Target, flavin reductase from Cellvibrio: MTKHIAIPLKDSYKLFNHGPVSIVTSAYGNQRNIMAASWTMPVDFSPAKVAVVIDKNTYTRELVDASGEFALQFPMRKIAKLTLDVGDISGRDTDKFSRYDIKTFSAVKIAAPLIEDCIGWLECKVIKQGAESMDVIIGEVVTAYADAEQFIDGRWHFSADPQKRSVHYMAGGEFYMTGEVFKTESNYSE

Starting minibinder: SRVEEIIAGKDLAKMSFDEALALAEEVADEYFKELTDDAKSAARETMSKLFDQYHKDHGISVENNPEEFNKQIEARFALYNRLFDEFEKRLAQ

This is the structural model for those sequences.
């Protein structure tokens, strides 16, 4: 079981910096959905804001538009198969959480469920809904968490266990794992 | 409302965190007398505001007191999971 720690909101952009695929979760009333999303990015760090592309025709988009909330999480390699599967079918007629036996835990500021086996999580409130010509939703990050074993003192220290590393989506069911970190010297001290 | 009465006169600044958890649970129990989506939403929003105010009153933040803040967040996860699981069980009956 992943140990979650809260992180400063101003550091939440660091969860995106290595480019992992994300999973969007949403809820409205007794309805909930989960889908994969590759097109996410931080857009501000103080206050923390994110962009996510959610196609206007998806069930997730309906729930996000109705609730004004969504969560983003960054799956481990361990759940790469799940990440692909939840992107392949609509949750409109099937509760994917039950269908795939997805382990969840409660968010503290939004109704969207958070899922286990991720390296980072963001609870977001919508501040700009998608336009007719562009399905980019802007959210303010209201809570952020990371895997305590891998995000230490505001920096990633990715696990030696490949199943715990984040994954990056390419296409056609292909992923690659986050590789080794190396450091180069900065010309600007202080 | 009955929730407003439960909260009235409570000084969050003088409460322990365990007392704040108990107050949040009392608030949720009051809302959950109705098994509706609106009650679920209102409970979550009210509990979130209570804990935000608690942290503000006690000067606790992830920046100032990361160990204590995380301990409190973990306890909130446990409380929320238990309360909303119970709500869903009652709804399914």
């Amino acid at each position: 079981m992943t140990k979650h720690i809260a992180i400063p909101l101003k550091d939440s952009y660091k969860l995106f910096n290595h480019g992992p695929v994300s999973i969007v979760t949403s809820a409205y009333g007794n309805q909930r959905n989960i889908m994969a999303a590759s097109w996410t990015m931080p857009v501000d760090f103080s206050p923390a804001k994110v962009a996510v592309v959610i196609d206007k025709n998806t069930y997730t988009r309906e729930l996000v538009d109705a609730s004004g909330e969504f969560a983003l999480q960054f799956p481990m390699r361990k759940i790469a198969k799940l990440t692909l599967d939840v992107g392949d079918i609509s949750g409109r007629d099937t509760d994917k959480f039950s269908r795939y036996d997805i382990k969840t835990f409660s968010a503290v500021k939004i109704a969207a469920p958070l899922i286990e086996d991720c390296i980072g999580w963001l609870e977001c409130k919508v501040i700009k809904q998608g336009a007719e010509s562009m399905d980019v939703i802007i959210g303010e990050v209201v809570t952020a968490y990371a895997d305590a074993e891998q995000f230490i003192d505001g920096r990633w220290h990715f696990s030696a266990d490949p199943q715990k590393r984040s994954v990056h989506y390419m296409a056609g069911g292909e992923f690659y794992m986050t590789g080794e970190v190396f450091k180069t010297e900065s010309n600007y001290s202080e | 409302s009955r929730v407003e009465e439960i909260i009235a006169g409570k000084d969050l600044a003088k409460m322990s965190f365990d007392e704040a958890l108990a107050l949040a649970e009392e608030v949720a129990d009051e809302y959950f007398k109705e098994l509706t989506d609106d009650a679920k939403s209102a409970a979550r929003e009210t509990m979130s505001k209570l804990f935000d105010q608690y942290h503000k009153d006690h000067g606790i933040s992830v920046e100032n007191n990361p160990e204590e803040f995380n301990k409190q967040i973990e306890a909130r996860f446990a409380l929320y999971n238990r309360l909303f699981d119970e709500f869903e069980k009652r709804l399914a009956q």

All structures and outcomes below were computed from models of the binding interface, not measured.

## Variant 1: V62K, E63R

The loop mutations V62K and E63R sharply decreased predicted affinity relative to the starting design, the first parent. Binder V62 had rested against target A6, I7 and P8, while E63 had only grazed P8. The variant could not be placed reliably, perhaps because lysine suited this nonpolar stretch poorly.

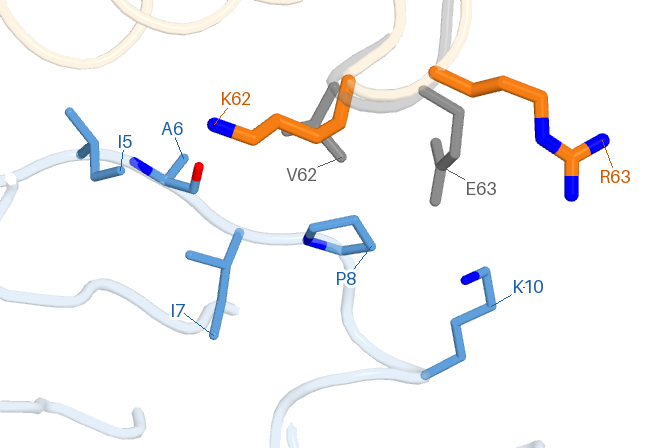
V62K and E63R superposed on the parent's pose, with old side chains in gray, new ones in orange and target I5, A6, I7, P8 and K10 in blue. These views use one predicted model apiece and draw its polar contacts as dashes; the description keeps to bonds found in a majority of the models.

## Variant 2: D37H, F77I, Y80F

With D37H in a loop and F77I and Y80F in helix 4, the modelled interface improved greatly, and this variant became the parent. H37 lay against target G29 and N30, without the aspartate's hydrogen bond to the N30 backbone. I77 kept target V108 and Y145 but exchanged F105 for H4, and F80 kept V108 but left S106. Elsewhere, binder I73 reached target Y145, and binder R44 and E74 gained hydrogen bonds to target S106 and H4, respectively. Smaller side chains may have let helix 4 settle better, although no mutation was isolated.

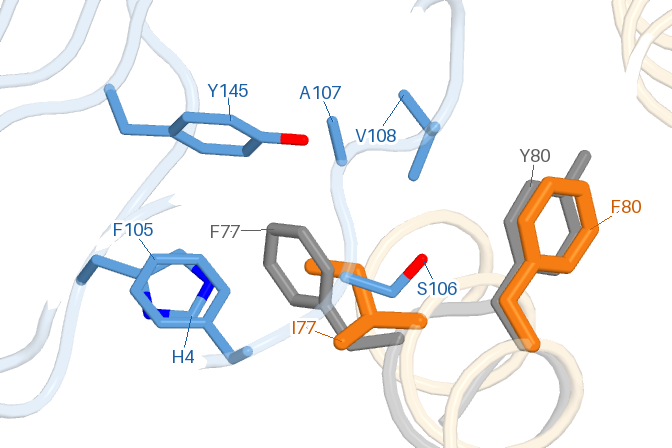
F77I and Y80F beside target H4, F105, S106, V108 and Y145.

## Variant 3: K40L, R44W, E74A

Combining K40L and R44W in helix 3 with E74A in helix 4 caused a large decrease in predicted affinity. The original side chains had hydrogen-bonded to the target's G29 backbone, S106 and H4, respectively. Hydrophobic replacements plausibly removed these bonds together, but no dependable complex emerged to confirm it.

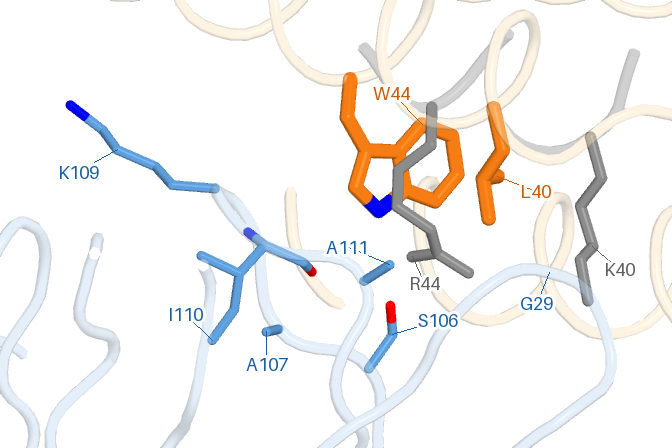
R44W and K40L near target G29, S106 and A111.

## Variant 4: H37L, E63R

The modelled interface deteriorated severely with the loop mutations H37L and E63R. In the parent, H37 had contacted target G29 and N30, and E63 had contacted target P8. The binder's position became uncertain, as in variant 1, which cast suspicion on the shared E63R without isolating it.

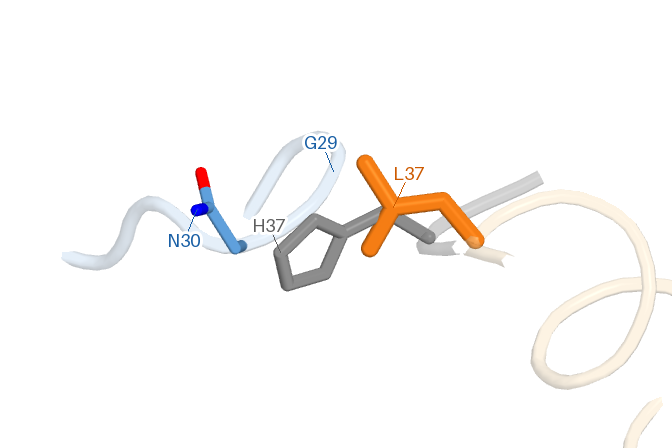
H37L beside target G29 and N30.

## Variant 5: D52P, F80M

D52P in helix 3 and F80M in helix 4 greatly decreased predicted affinity. Binder D52 had formed a salt bridge with target K109, and F80 had covered target V108. No reliable arrangement was found. Proline cannot form that bridge and tends to break helices, making it a plausible cause.

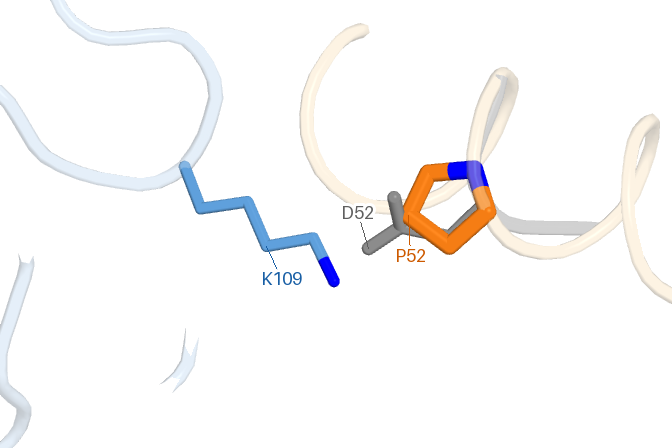
D52P near target K109, superposed on the parent's pose.

## Variant 6: E63L, I77Q, F80R

Predicted affinity decreased steeply with E63L in a loop and I77Q and F80R in helix 4. Binder E63 had touched target P8, I77 had met target H4, V108 and Y145, and F80 had shared V108. The new contacts could not be established, but polar side chains probably matched the largely hydrophobic surface around V108 poorly.

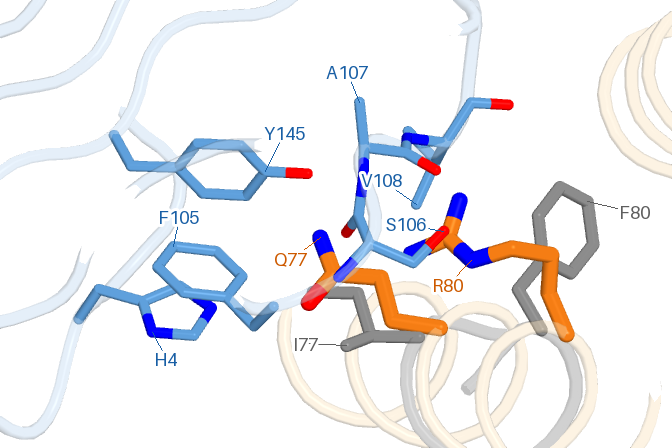
I77Q and F80R superposed on the parent's pose near target H4, F105, V108 and Y145.

## Variant 7: R76K, I77H

After R76K and I77H in helix 4, the modelled interface deteriorated markedly. R76 had lain along target V108 and hydrogen-bonded to its backbone, whereas K76 scarcely reached it. H77 kept the isoleucine's partners, added target F105, and hydrogen-bonded to Y145 and the S106 backbone. Binder E74 lost its bond to target H4. The new bonds apparently failed to offset the lost contacts or the cost of burying a polar ring.

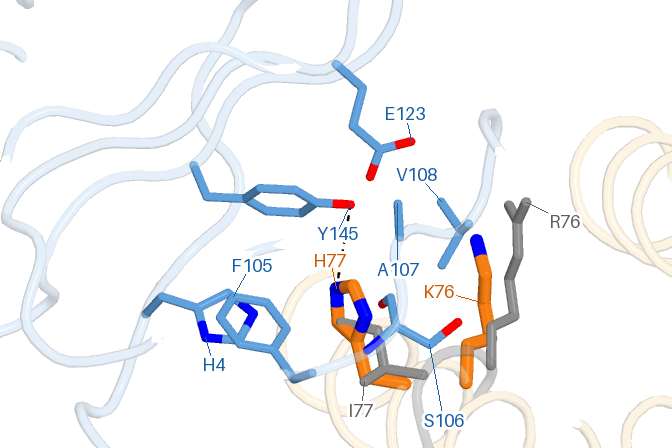
I77H and R76K beside target H4, F105, S106, V108 and Y145.

## Variant 8: K40T, V62K

K40T in helix 3 and V62K in a loop produced a large decrease in predicted affinity. Binder K40 had hydrogen-bonded to the target G29 backbone, and V62 had sat against target I7 and P8. As with the earlier V62K variant, no trustworthy placement resulted, consistent with a need for a nonpolar residue there.

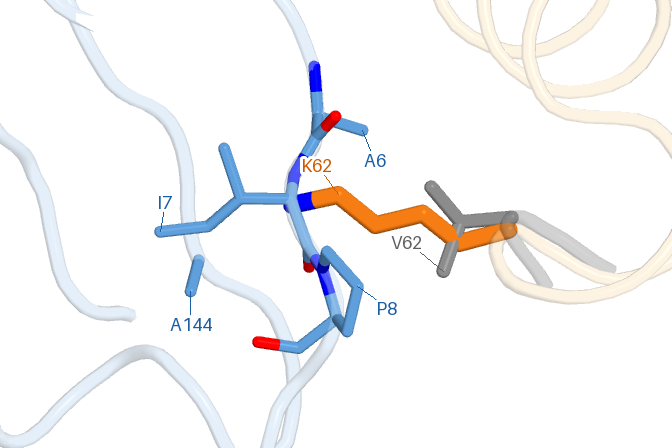
V62K superposed on the parent's pose near target A6, I7 and P8.

## Variant 9: V62E, F80Y

The modelled interface deteriorated substantially with V62E in a loop and F80Y in helix 4. E62 retained target I7 and P8 and added a hydrogen bond to the L9 backbone, while Y80 stayed on target V108. Binder I73 gained target A6, and I77 lost V108. Placing a charge against nonpolar residues may have cost more than the new bond returned.

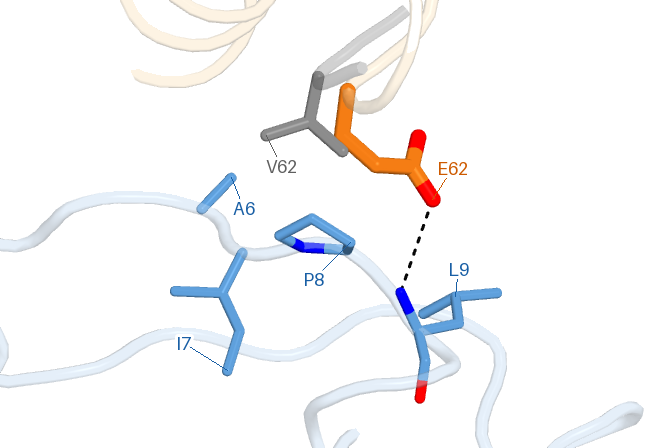
V62E beside target A6, I7, P8 and L9.

## Variant 10: K40N, N70Y

Pairing K40N in helix 3 with N70Y in helix 4 strongly decreased predicted affinity. Binder K40 had bonded to the target G29 backbone, and N70 had fitted against target I5 and A6, hydrogen-bonding to the A6 backbone. The complex was too uncertain to interpret, though tyrosine was probably too bulky to reproduce the asparagine's fit.

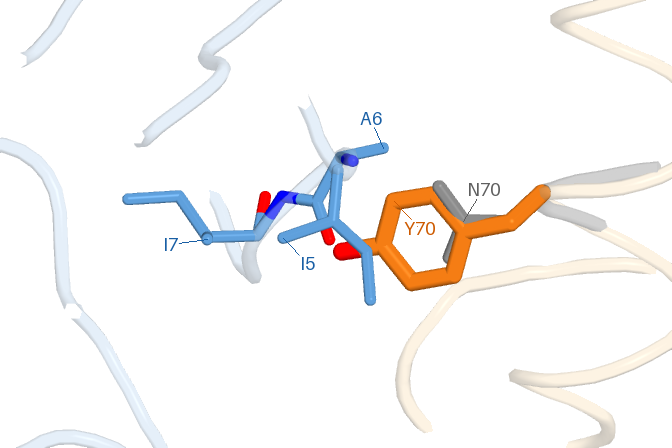
N70Y near target I5, A6 and I7, superposed on the parent's pose.

## Variant 11: H37N, V62S, R76Y

With H37N and V62S in loops and R76Y in helix 4, the modelled interface deteriorated sharply. N37 kept target N30 but lost G29, and S62 lost target I7 while bonding to the L9 backbone. Y76 touched target V108 without the arginine's hydrogen bond. Other contacts shifted in both directions. Again, a bond to L9 seemed a poor substitute for valine's nonpolar contact, although all three mutations may have contributed.

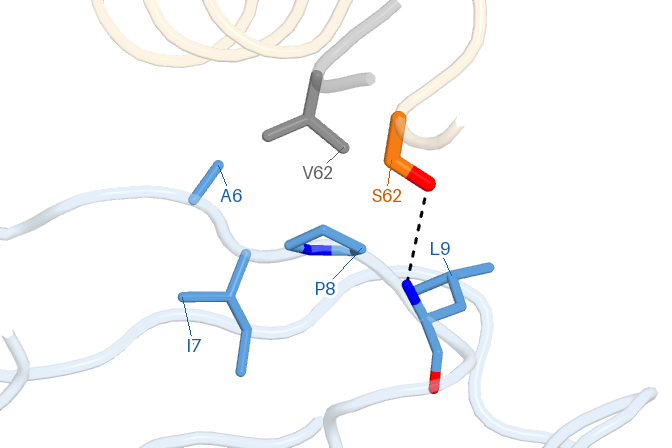
V62S beside target A6, I7, P8 and L9.

## Variant 12: R44V, N81D

R44V in helix 3 and N81D in helix 4 increased predicted affinity, and both were carried forward. R44 had bonded to target S106 and touched A111, whereas V44 rested on I110. D81 kept the asparagine's bond to the target S106 backbone and added further hydrogen bonding to that serine, including its side chain. Binder F84 also reached S106, S48 moved from the target V108 backbone to K109, and I77 lost V108. Valine suits a nonpolar neighbour and aspartate readily accepts a bond from a hydroxyl, so either mutation could have helped.

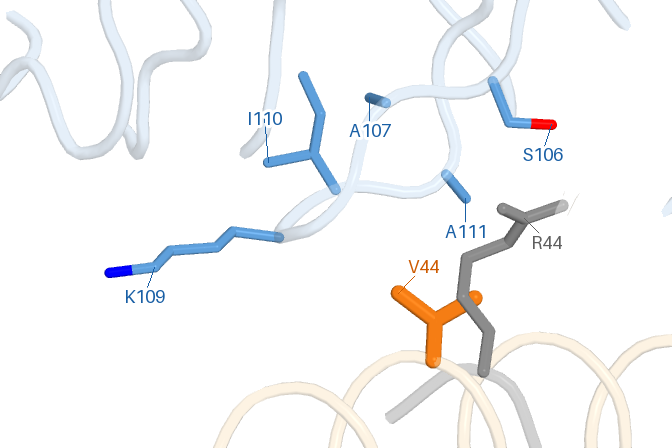
R44V beside target S106, K109, I110 and A111.

## Variant 13: S41E, E63D

Predicted affinity decreased greatly with S41E in helix 3 and E63D in a loop. S41 had made no consistent contact, whereas E41 hydrogen-bonded to the target G29 backbone. The shorter D63 loosened the contact with target P8 and only brushed K10. These modest changes did not explain so large a loss.

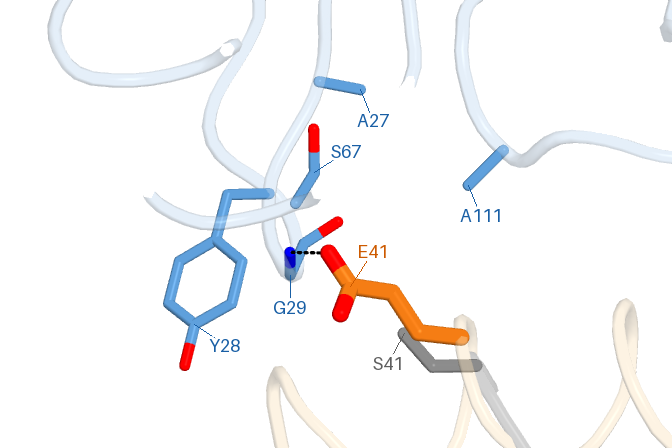
S41E near target Y28, G29 and A111.

## Variant 14: H37E, E45A, S48N

H37E in a loop, together with E45A and S48N in helix 3, made the modelled interface deteriorate severely. In the parent, H37 had touched target G29 and N30 and bonded to the G29 backbone, E45 had formed a salt bridge with target K125, and S48 had met target K109. The variant had no well-defined binding position. Removing the salt bridge was one possible cause.

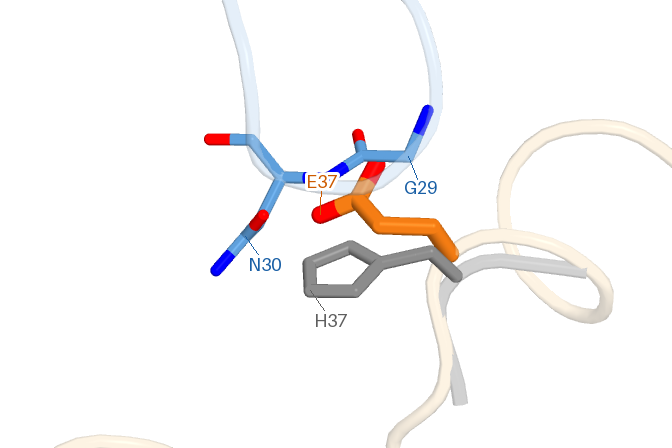
H37E superposed on the parent's pose near target G29 and N30.

## Variant 15: E74K, F80Y

The helix 4 mutations E74K and F80Y improved the modelled interface, giving a new parent. K74 lost the glutamate's hydrogen bond to target H4 and hardly contacted it. Y80 kept target V108 and added S106. Binder I73 also reached V108, and R76 regained its bond to that residue's backbone. Closer engagement of V108 may have outweighed the loss at H4. Since variant 9 also carried F80Y, V62E was the likelier liability there, although the parents differed.

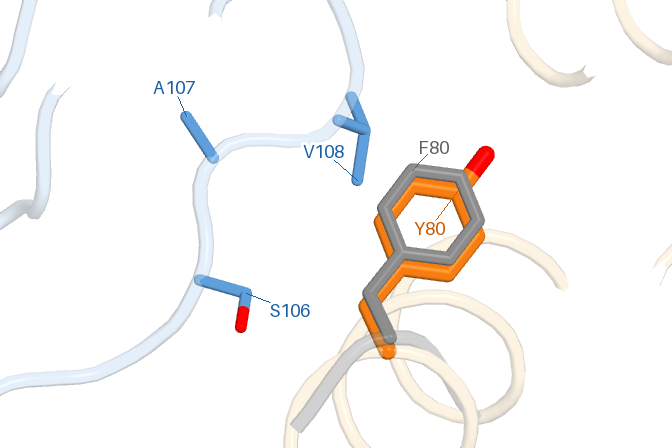
F80Y beside target S106, A107 and V108.

## Variant 16: V62I, N70V, Y80I

V62I in a loop, with N70V and Y80I in helix 4, sharply decreased predicted affinity. Binder V62 had contacted target A6, I7 and P8, N70 had bonded to the A6 backbone, and Y80 had spanned target S106 and V108. No credible complex was obtained. A valine side chain cannot supply the bond to A6, which may have contributed.

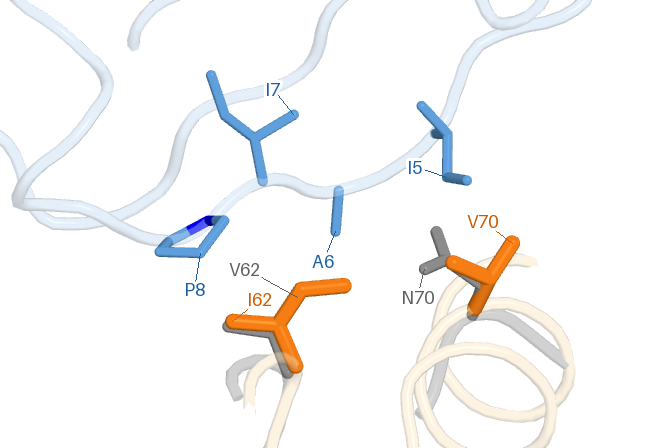
V62I and N70V superposed on the parent's pose near target I5, A6, I7 and P8.

## Variant 17: N70F, I73M, Y80N

The modelled interface deteriorated greatly with N70F, I73M and Y80N in helix 4. F70 touched target H4 and I5 but lost the bond to A6. M73 kept target V108 while losing A6 and Y145, and N80 traded the tyrosine's contacts for a bond to the target A107 backbone. Binder R76 lost its bond to V108. Every replacement of N70 accompanied a large loss, suggesting that its hydrogen bond mattered, though it was never mutated alone.

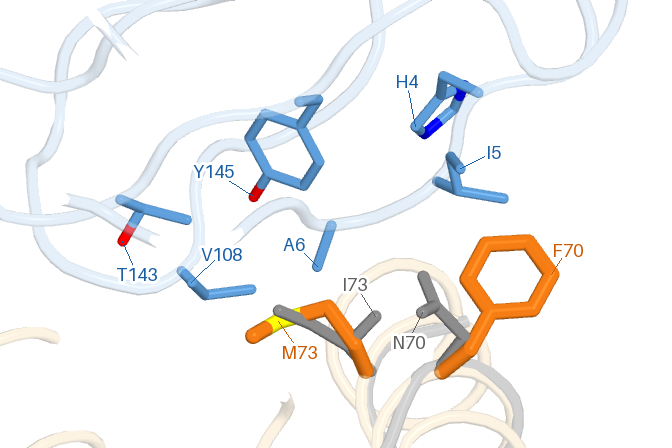
I73M and N70F beside target H4, I5, A6, V108 and Y145.

## The resulting design and the target's preferences

Variant 15 was the best design overall. It carried D37H, R44V, E74K, F77I and N81D, and its predicted affinity was far above that of the starting design.

Final sequence: SRVEEIIAGKDLAKMSFDEALALAEEVADEYFKELTHDAKSAAVETMSKLFDQYHKDHGISVENNPEEFNKQIKARIALYDRLFDEFEKRLAQ

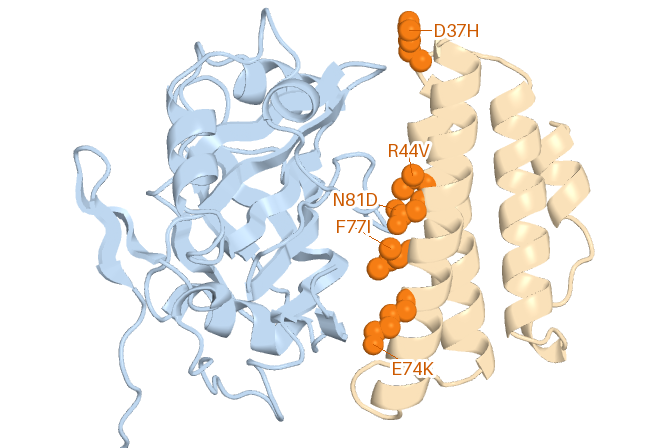
The whole final complex, with the target in pale blue, the binder in pale orange and side chains differing from the start as orange spheres.

The predictions favored a hydrophobic face on binder helix 4, with I73, I77 and an aromatic residue at 80 covering the target surface around F105, V108 and Y145. Around it, they favored hydrogen bonds from binder N70 and R76 to the target A6 and V108 backbones, and from D81 to target S106. Small nonpolar residues suited binder positions 62, against target A6 to P8, and 44, against target I110. The best design also kept H37 against target G29 and N30, and acidic E45 and D52 opposite target K125 and K109.

The predictions disfavored polar or charged residues at binder positions 62 and 77, nonaromatic residues at 80, proline at 52, and replacement of E63, N70 or R76. Extra hydrogen bonds did not by themselves ensure a better modelled interface. Because every variant combined mutations, these preferences for individual positions remain inferences.